# Designing a minibinder for the transcriptional regulator ulaR

The target is the HTH-type transcriptional regulator ulaR from Gammaproteobacteria, possibly a single domain of it.

Target sequence: MMRRYGLRVRLRSWSTPGESIVINCGSTAFLLGQELCGKPVQIITNYLPLANYLIDQEHDSVIIMGGQYNRSHSITLSPQGSENSLYAGHWMFTSGKGLTAEGLYKTDMLTAMAEQKMLNVVGKLAVLVDSSKVGERAGMLFSQAGQIDLVITGKQADEAILKQLEDQGVKVIRV

Starting binder sequence: HPDEETRRERAEEVEEIMDMIVEIMKDMPKGDARIVLLIVRASMKAAGREEGGFSAEEIAEELERRFEEFARN

A model of the two together, with the target as the first chain:
Amino acid sequence: MMRRYGLRVRLRSWSTPGESIVINCGSTAFLLGQELCGKPVQIITNYLPLANYLIDQEHDSVIIMGGQYNRSHSITLSPQGSENSLYAGHWMFTSGKGLTAEGLYKTDMLTAMAEQKMLNVVGKLAVLVDSSKVGERAGMLFSQAGQIDLVITGKQADEAILKQLEDQGVKVIRV
Amino acid sequence: HPDEETRRERAEEVEEIMDMIVEIMKDMPKGDARIVLLIVRASMKAAGREEGGFSAEEIAEELERRFEEFARN
């Protein structure tokens, strides 16, 4: 679809070097990868459908996290934390199935465990939670509120819970 | 093509979201602002597909246009 793509027109908007983001599995994670594709950002992922998409689109900077293939989630799972010393992400994006003043909850243990290994090497954490799940606990506590920099949720989310998170320094965007 | 009320409602939603993004980004590097915008766009597109609701994709595209204009100025 690119017609009048002048490099000059885009340089100031998209030429910020050194940005990186960790994206794991999920349908919203894939949409985020699509939004980032073609931009000067490094994408770090263990989600093979996203990795394949980025390769097909010739995205410049892709780090594919390796490990044992898991068919049900189409991800790789690393048995050890060697990734902690090799990768440094500015952001990590994930979604969850529950959010309280304590933090984000996840129900899928395999993906949650893989993602937790990256929490120590990313600068900021953005989380997406459906508005109906704000105020709920589900599964395991994936990340404490103090580890979350940004929450994105719907306009109908429980305002009291969001206020408690904001009081802890969490930024909230309601869409 | 949308009528005037629909256009007005869309513009108001874009302004509200941009205001939230600008407020959050006051203490962030420019690269973070771009990432936050793209995360918001992806989240809105996902919500629009789930709900089948009002033009989340259209609002997301307008946010991109507004961000590019903002970054240029």

All the structures and outcomes described here are computed predictions, and none has been measured in a laboratory.

## The surfaces around target W91 and I173

What happens if the binder takes D32M in helix 2 and E64G in helix 3? This mutant is expected to reduce affinity, so the starting design stays. Binder D32 hydrogen-bonds to target W91 and forms a salt bridge with target K124. Methionine removes a like-charge pairing with target E19 and lies against E19, H90 and W91, but gives up both of those bonds. That trade may be costly, although glycine at binder position 64, which makes no lasting target contact, could also weaken its helix.

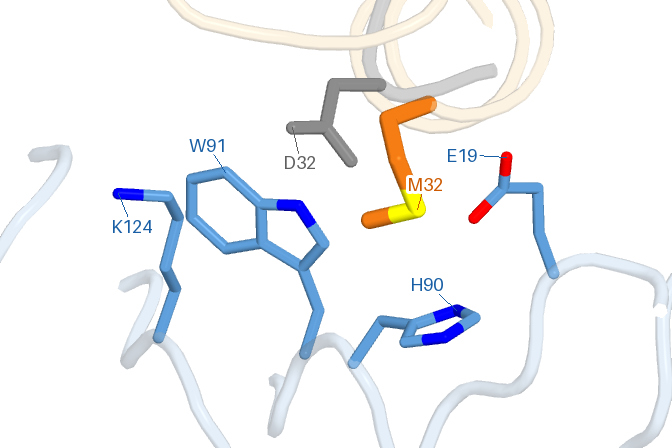
Binder D32M beside target E19, H90, W91 and K124, with the old side chain gray, the new one orange and target residues blue. Only one of the repeated predictions is pictured each time, with dashes for its possible hydrogen bonds; the description keeps to bonds found in a majority of the models.

How does the binder fare with I24L in helix 1, V40F in helix 2 and R49K in a loop? Together they are expected to reduce affinity, and none is kept. L24 meets target K171 and I173 as isoleucine does, F40 extends its reach from target I173 to V175, and K49 hydrogen-bonds to the V175 backbone. These added contacts do not explain the setback.

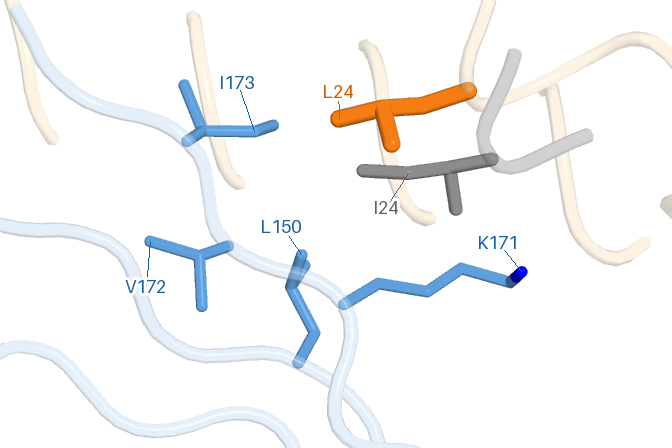
Binder I24L near target L150, K171, V172 and I173.

What about I35K alone, in binder helix 2? It is expected to reduce affinity sharply and is dropped. Isoleucine rests against target W91, whereas the lysine mutant cannot be placed reliably on the target. Putting a charge into this nonpolar contact is a plausible cause.

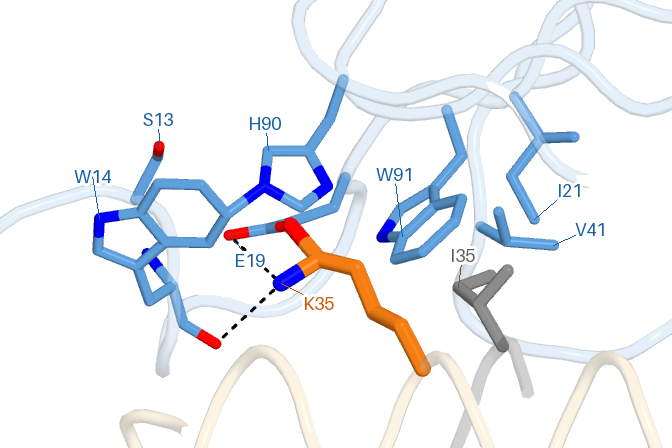
Binder I35K among target S13, W14, E19, I21, V41, H90 and W91.

What does M25L do in binder helix 1? It is expected to enhance affinity, and this mutant becomes the best design so far. Neither side chain keeps contact with the target, yet the interface shifts. Binder I21, M28 and I35 gain contacts with target I173, K171 and V41, respectively. Meanwhile, binder E16 loses its salt bridge to target K155, M20 leaves target I173, and I24 leaves target K171. Leucine may act indirectly, by changing how the binder's helices sit together.

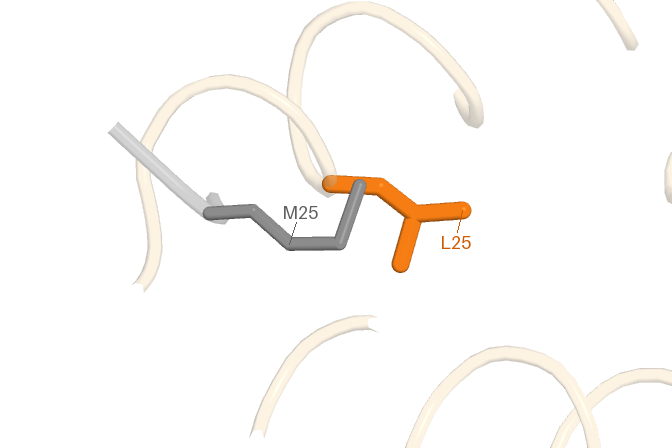
Binder M25L, with no target residue close enough to be drawn.

## Helix 2 against target W14, L32 and L36

Where does R34V take this design? It is expected to reduce affinity, so arginine stays. Binder R34 has no persistent target contact at this stage, while valine touches target W14, as binder L37, E64 and E68 now do too. The contacts offer no clear reason for the result.

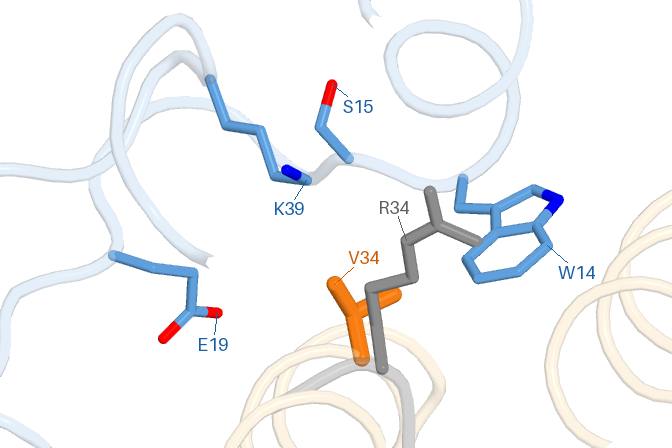
Binder R34V near target W14, S15, E19 and K39.

And A42L, farther along the same binder helix? A large reduction in affinity is expected, and alanine is retained. Both residues sit against target L31 and L32, but with leucine, binder I39 loses target I21, binder A46 loses target T28, and binder R41 no longer lies against target E35. The larger side chain probably holds the helix away from a closely fitting surface.

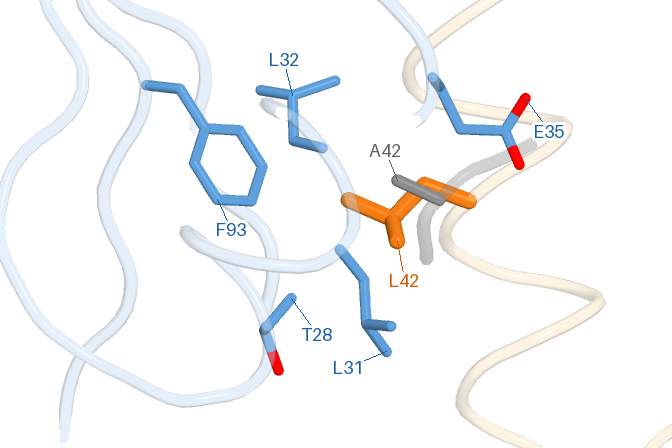
Binder A42L beside target T28, L31, L32, E35 and F93.

What follows from pairing L38Q with M44I in binder helix 2? The pair is expected to enhance affinity, giving a new best design so far. Binder L38 touches target E35, L36 and K39, while glutamine keeps only L36. I44 preserves methionine's contact with target V175, and binder V40 gains target I152. A polar residue may suit the charged surroundings of position 38, but neither mutation can be credited separately.

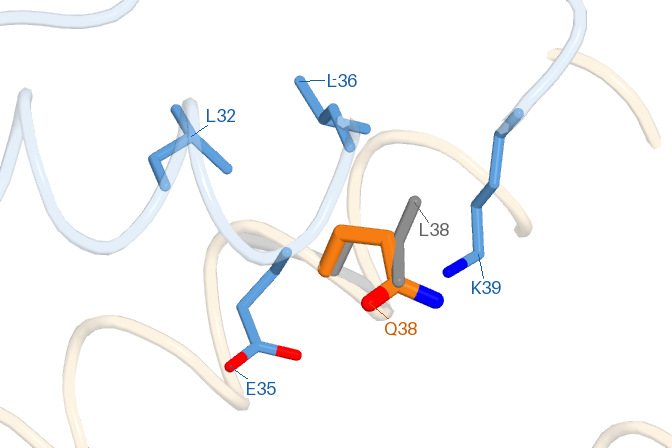
Binder L38Q beside target L32, E35, L36 and K39.

## The rim of the interface

How do I21T in binder helix 1 and G31R in helix 2 turn out? They are expected to reduce affinity and are set aside. T21 still meets target I173, though with less nonpolar surface than isoleucine offers. Binder G31 only grazes target E19, while arginine lies against target G18. New salt bridges from binder E13 and E64 to target K155 and K39 evidently do not compensate, and either mutation could be responsible.

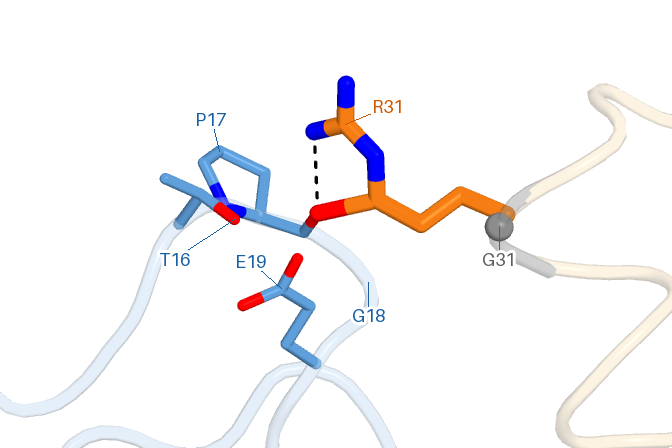
Binder G31R near target T16, P17, G18 and E19.

What comes of M28Q, in the loop after binder helix 1? Affinity is expected to fall, so methionine stays. It lies along target K171, which glutamine hardly reaches, and the mutant also loses the contact between binder V40 and target I152. Lysine has a hydrocarbon stem beneath its charge, which methionine probably covers better.

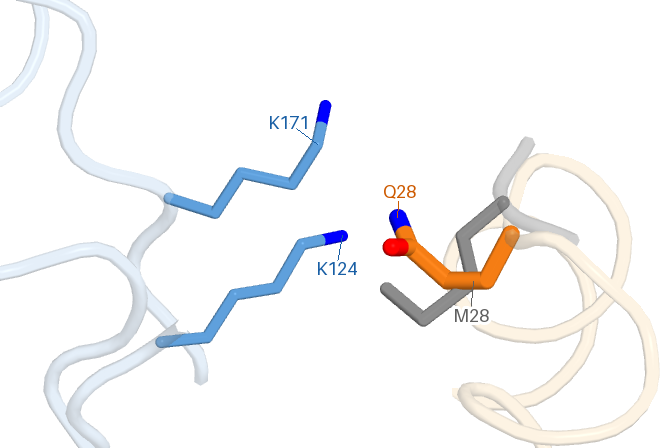
Binder M28Q near target K124 and K171.

Does D27E, in binder helix 1, make a difference? It is expected to leave affinity about the same and is not adopted here. The charge is conserved, and neither side chain holds a contact with the target.

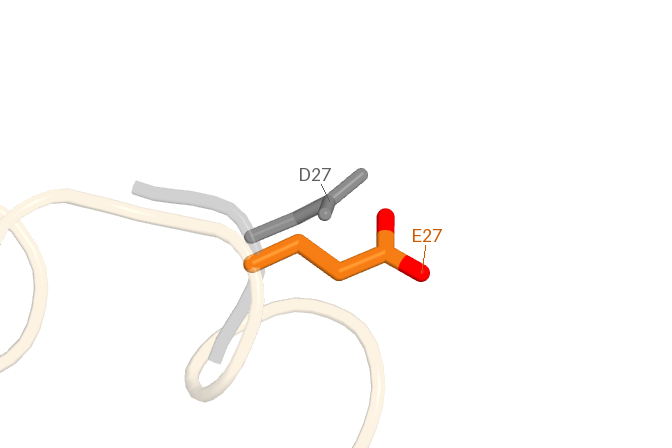
Binder D27E, with no target residue near enough to be shown.

What about A47R, toward the end of binder helix 2? Little change in affinity is expected, and alanine remains. Arginine reaches target V175, which alanine does not, but binder R41 also comes near the like charge of target K39. The two effects may offset each other.

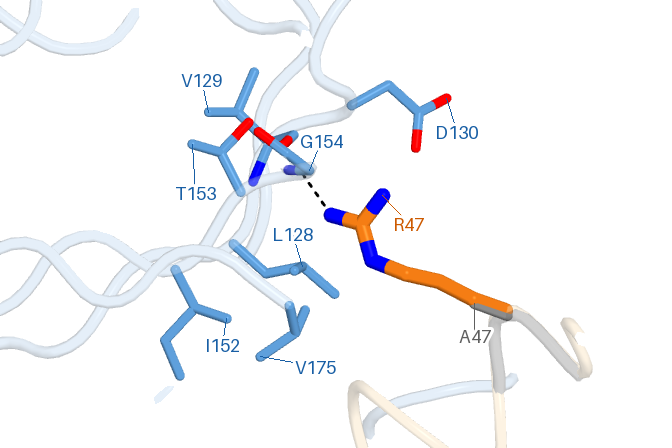
Binder A47R near target L128, V129, D130, I152, T153, G154 and V175.

How does E61A, in binder helix 3, compare? Affinity is expected to be essentially unchanged, and the best design so far stands. Neither glutamate nor alanine engages the target, consistent with a position outside the interface.

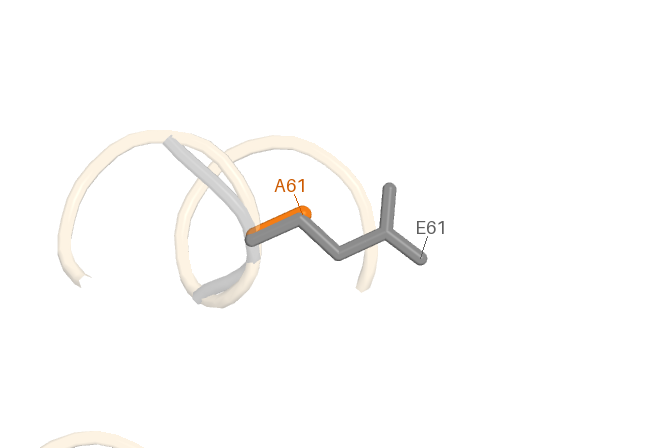
Binder E61A, with no target residue within drawing range.

## Target E35, K124 and K171

What happens when the binder combines I21L, D32S and R41D? This mutant is expected to reduce affinity greatly and is discarded. No dependable bound structure emerges, so only the old contacts can guide us. Binder I21 touches target I173, D32 bonds to target H90, W91 and K124, and R41 forms a salt bridge with target E35. Serine cannot pair charges with K124, and aspartate could repel E35, but the three effects cannot be separated.

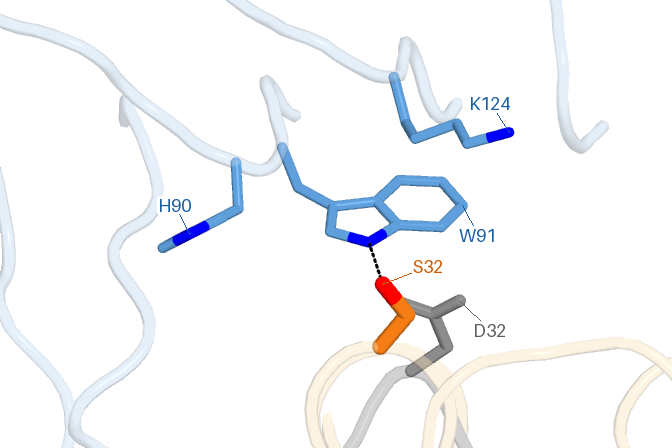
Binder D32S beside target H90, W91 and K124.

And R34F together with R41A in binder helix 2? Again a steep reduction in affinity is expected, and both are dropped. The mutant's position on the target is uncertain. Binder R34 has no lasting contact to lose in the best design so far, whereas R41A removes the salt bridge to target E35. That makes R41A the likelier cause, though it is not tested alone.

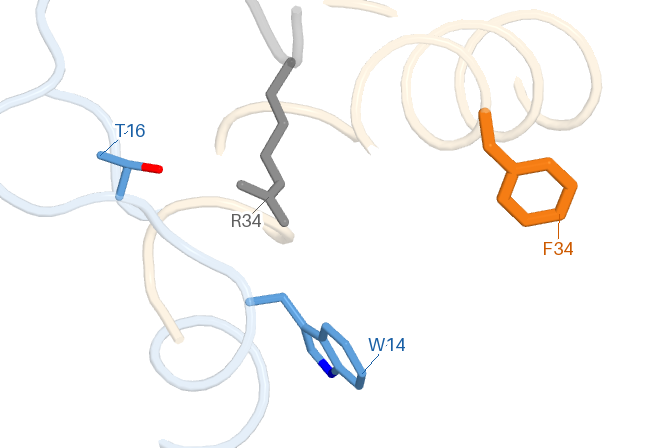
Binder R34F near target W14 and T16, with the mutant laid onto the earlier design's pose.

What do I17M, I24T and D27E do together in binder helix 1? They are expected to enhance affinity, and all three enter the best design so far. Binder I17 only brushes target K155 and R174, while methionine settles against target V175. T24 keeps isoleucine's contact with target I173, E27 forms a new salt bridge with target K171, and binder R49 gains a hydrogen bond to the V175 backbone. Since D27E alone makes little difference, its salt bridge may depend on the accompanying mutations.

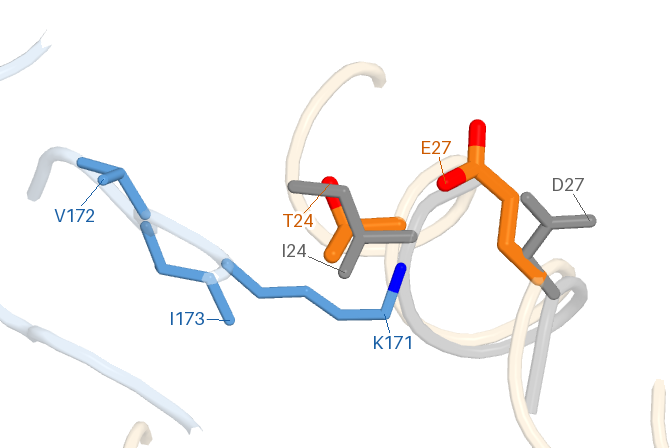
Binder I24T and D27E beside target K171, V172 and I173.

## Along the length of helix 2

How does the binder respond to R34F with V36F? The combination is expected to reduce affinity and is not kept. Binder R34 now touches target W14 and hydrogen-bonds to the target S13 backbone, and phenylalanine trades these for target L36 and K39. Binder F36 keeps valine's contact with target L150 but exchanges W91 for I173. Binder E27 also loses its salt bridge, and binder S43 leaves target L128, suggesting that added bulk shifts the fit.

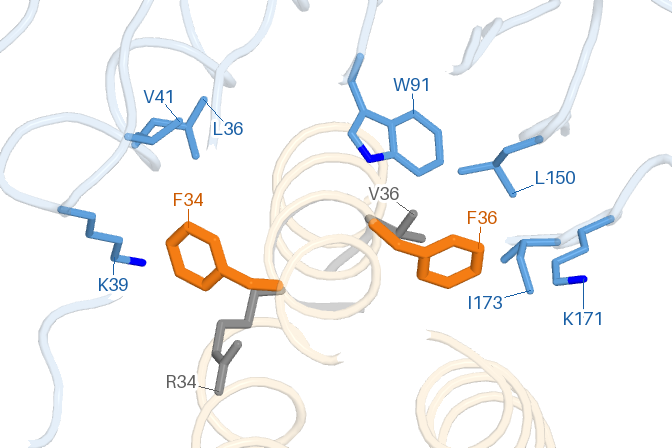
Binder R34F and V36F among target L36, K39, V41, W91, L150, K171 and I173.

What if R34F is paired with E9A in binder helix 1? Affinity is expected to hold roughly steady, so the design stays as it is. Binder position 9 keeps clear of the target either way, while F34 swaps target S13 and W14 for K39 and V41. Phenylalanine seems tolerable here, which points toward V36F as the trouble in the previous mutant.

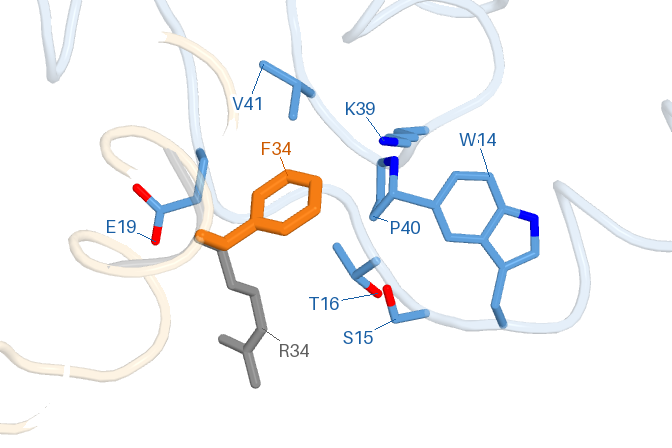
Binder R34F near target W14, S15, T16, E19, K39, P40 and V41.

What do A42I and K45H bring to binder helix 2? They are expected to reduce affinity, and neither is carried forward. I42 adds target E35 and F93 to alanine's contacts with L31 and L32, while H45 loses lysine's salt bridge to target E35. As with A42L, binder I39 and A46 part from target I21 and T28. Crowding is again plausible, though the lost salt bridge may contribute.

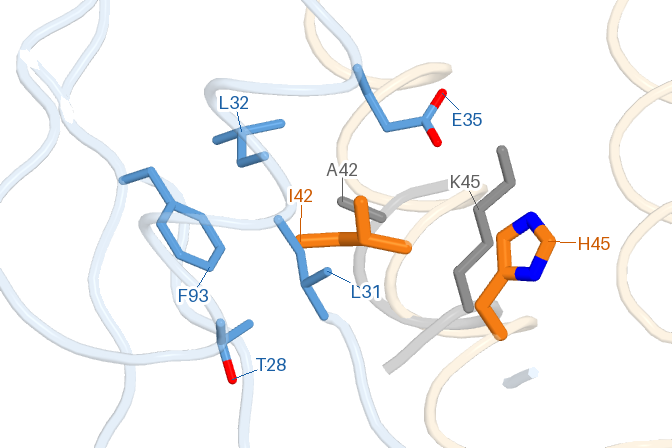
Binder A42I and K45H beside target T28, L31, L32, E35 and F93.

## What the target asks of a binder

The best design overall carries I17M, I24T, M25L, D27E, L38Q and M44I. It is expected to enhance affinity greatly over the starting design, and its interface is modelled with confidence.

Final binder sequence: HPDEETRRERAEEVEEMMDMIVETLKEMPKGDARIVLQIVRASIKAAGREEGGFSAEEIAEELERRFEEFARN

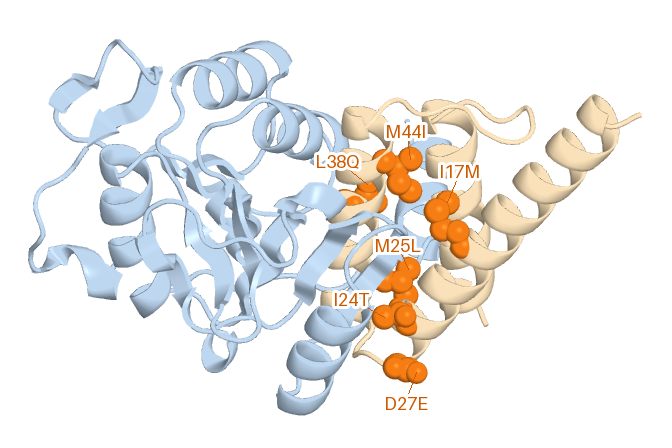
The final complex, with the target pale blue, the binder pale orange and side chains that differ from the start as orange spheres.

The predictions favor a closely fitting, largely nonpolar face on helix 2. Binder I35 and V36 cover target W91, I39 meets target I21, L32, F93 and I152, and V40 and I44 rest on target I152, I173 and V175. Small residues complete this face, with binder A42 against target L31 and L32, S43 against L128, and A46 against T28.

Around that face, the predictions favor complementary charges: binder D32 for target K124, R41 and K45 for target E35, and E27 for target K171. Binder M17, I21, T24 and M28 line the target strand from K171 to V175, with leucine preferred to methionine at binder position 25, away from the target. Polar Q38 is accommodated beside target L36 and K39.

The models argue against lysine at binder position 35, valine at 34, glutamine at 28 and extra bulk at 42. With less certainty, because these mutations come in combinations, they also disfavor phenylalanine at 36 or 40 and removing the charges at 32, 41 or 45. Added contacts alone are a poor guide, since several mutants gain them and are still expected to bind less well.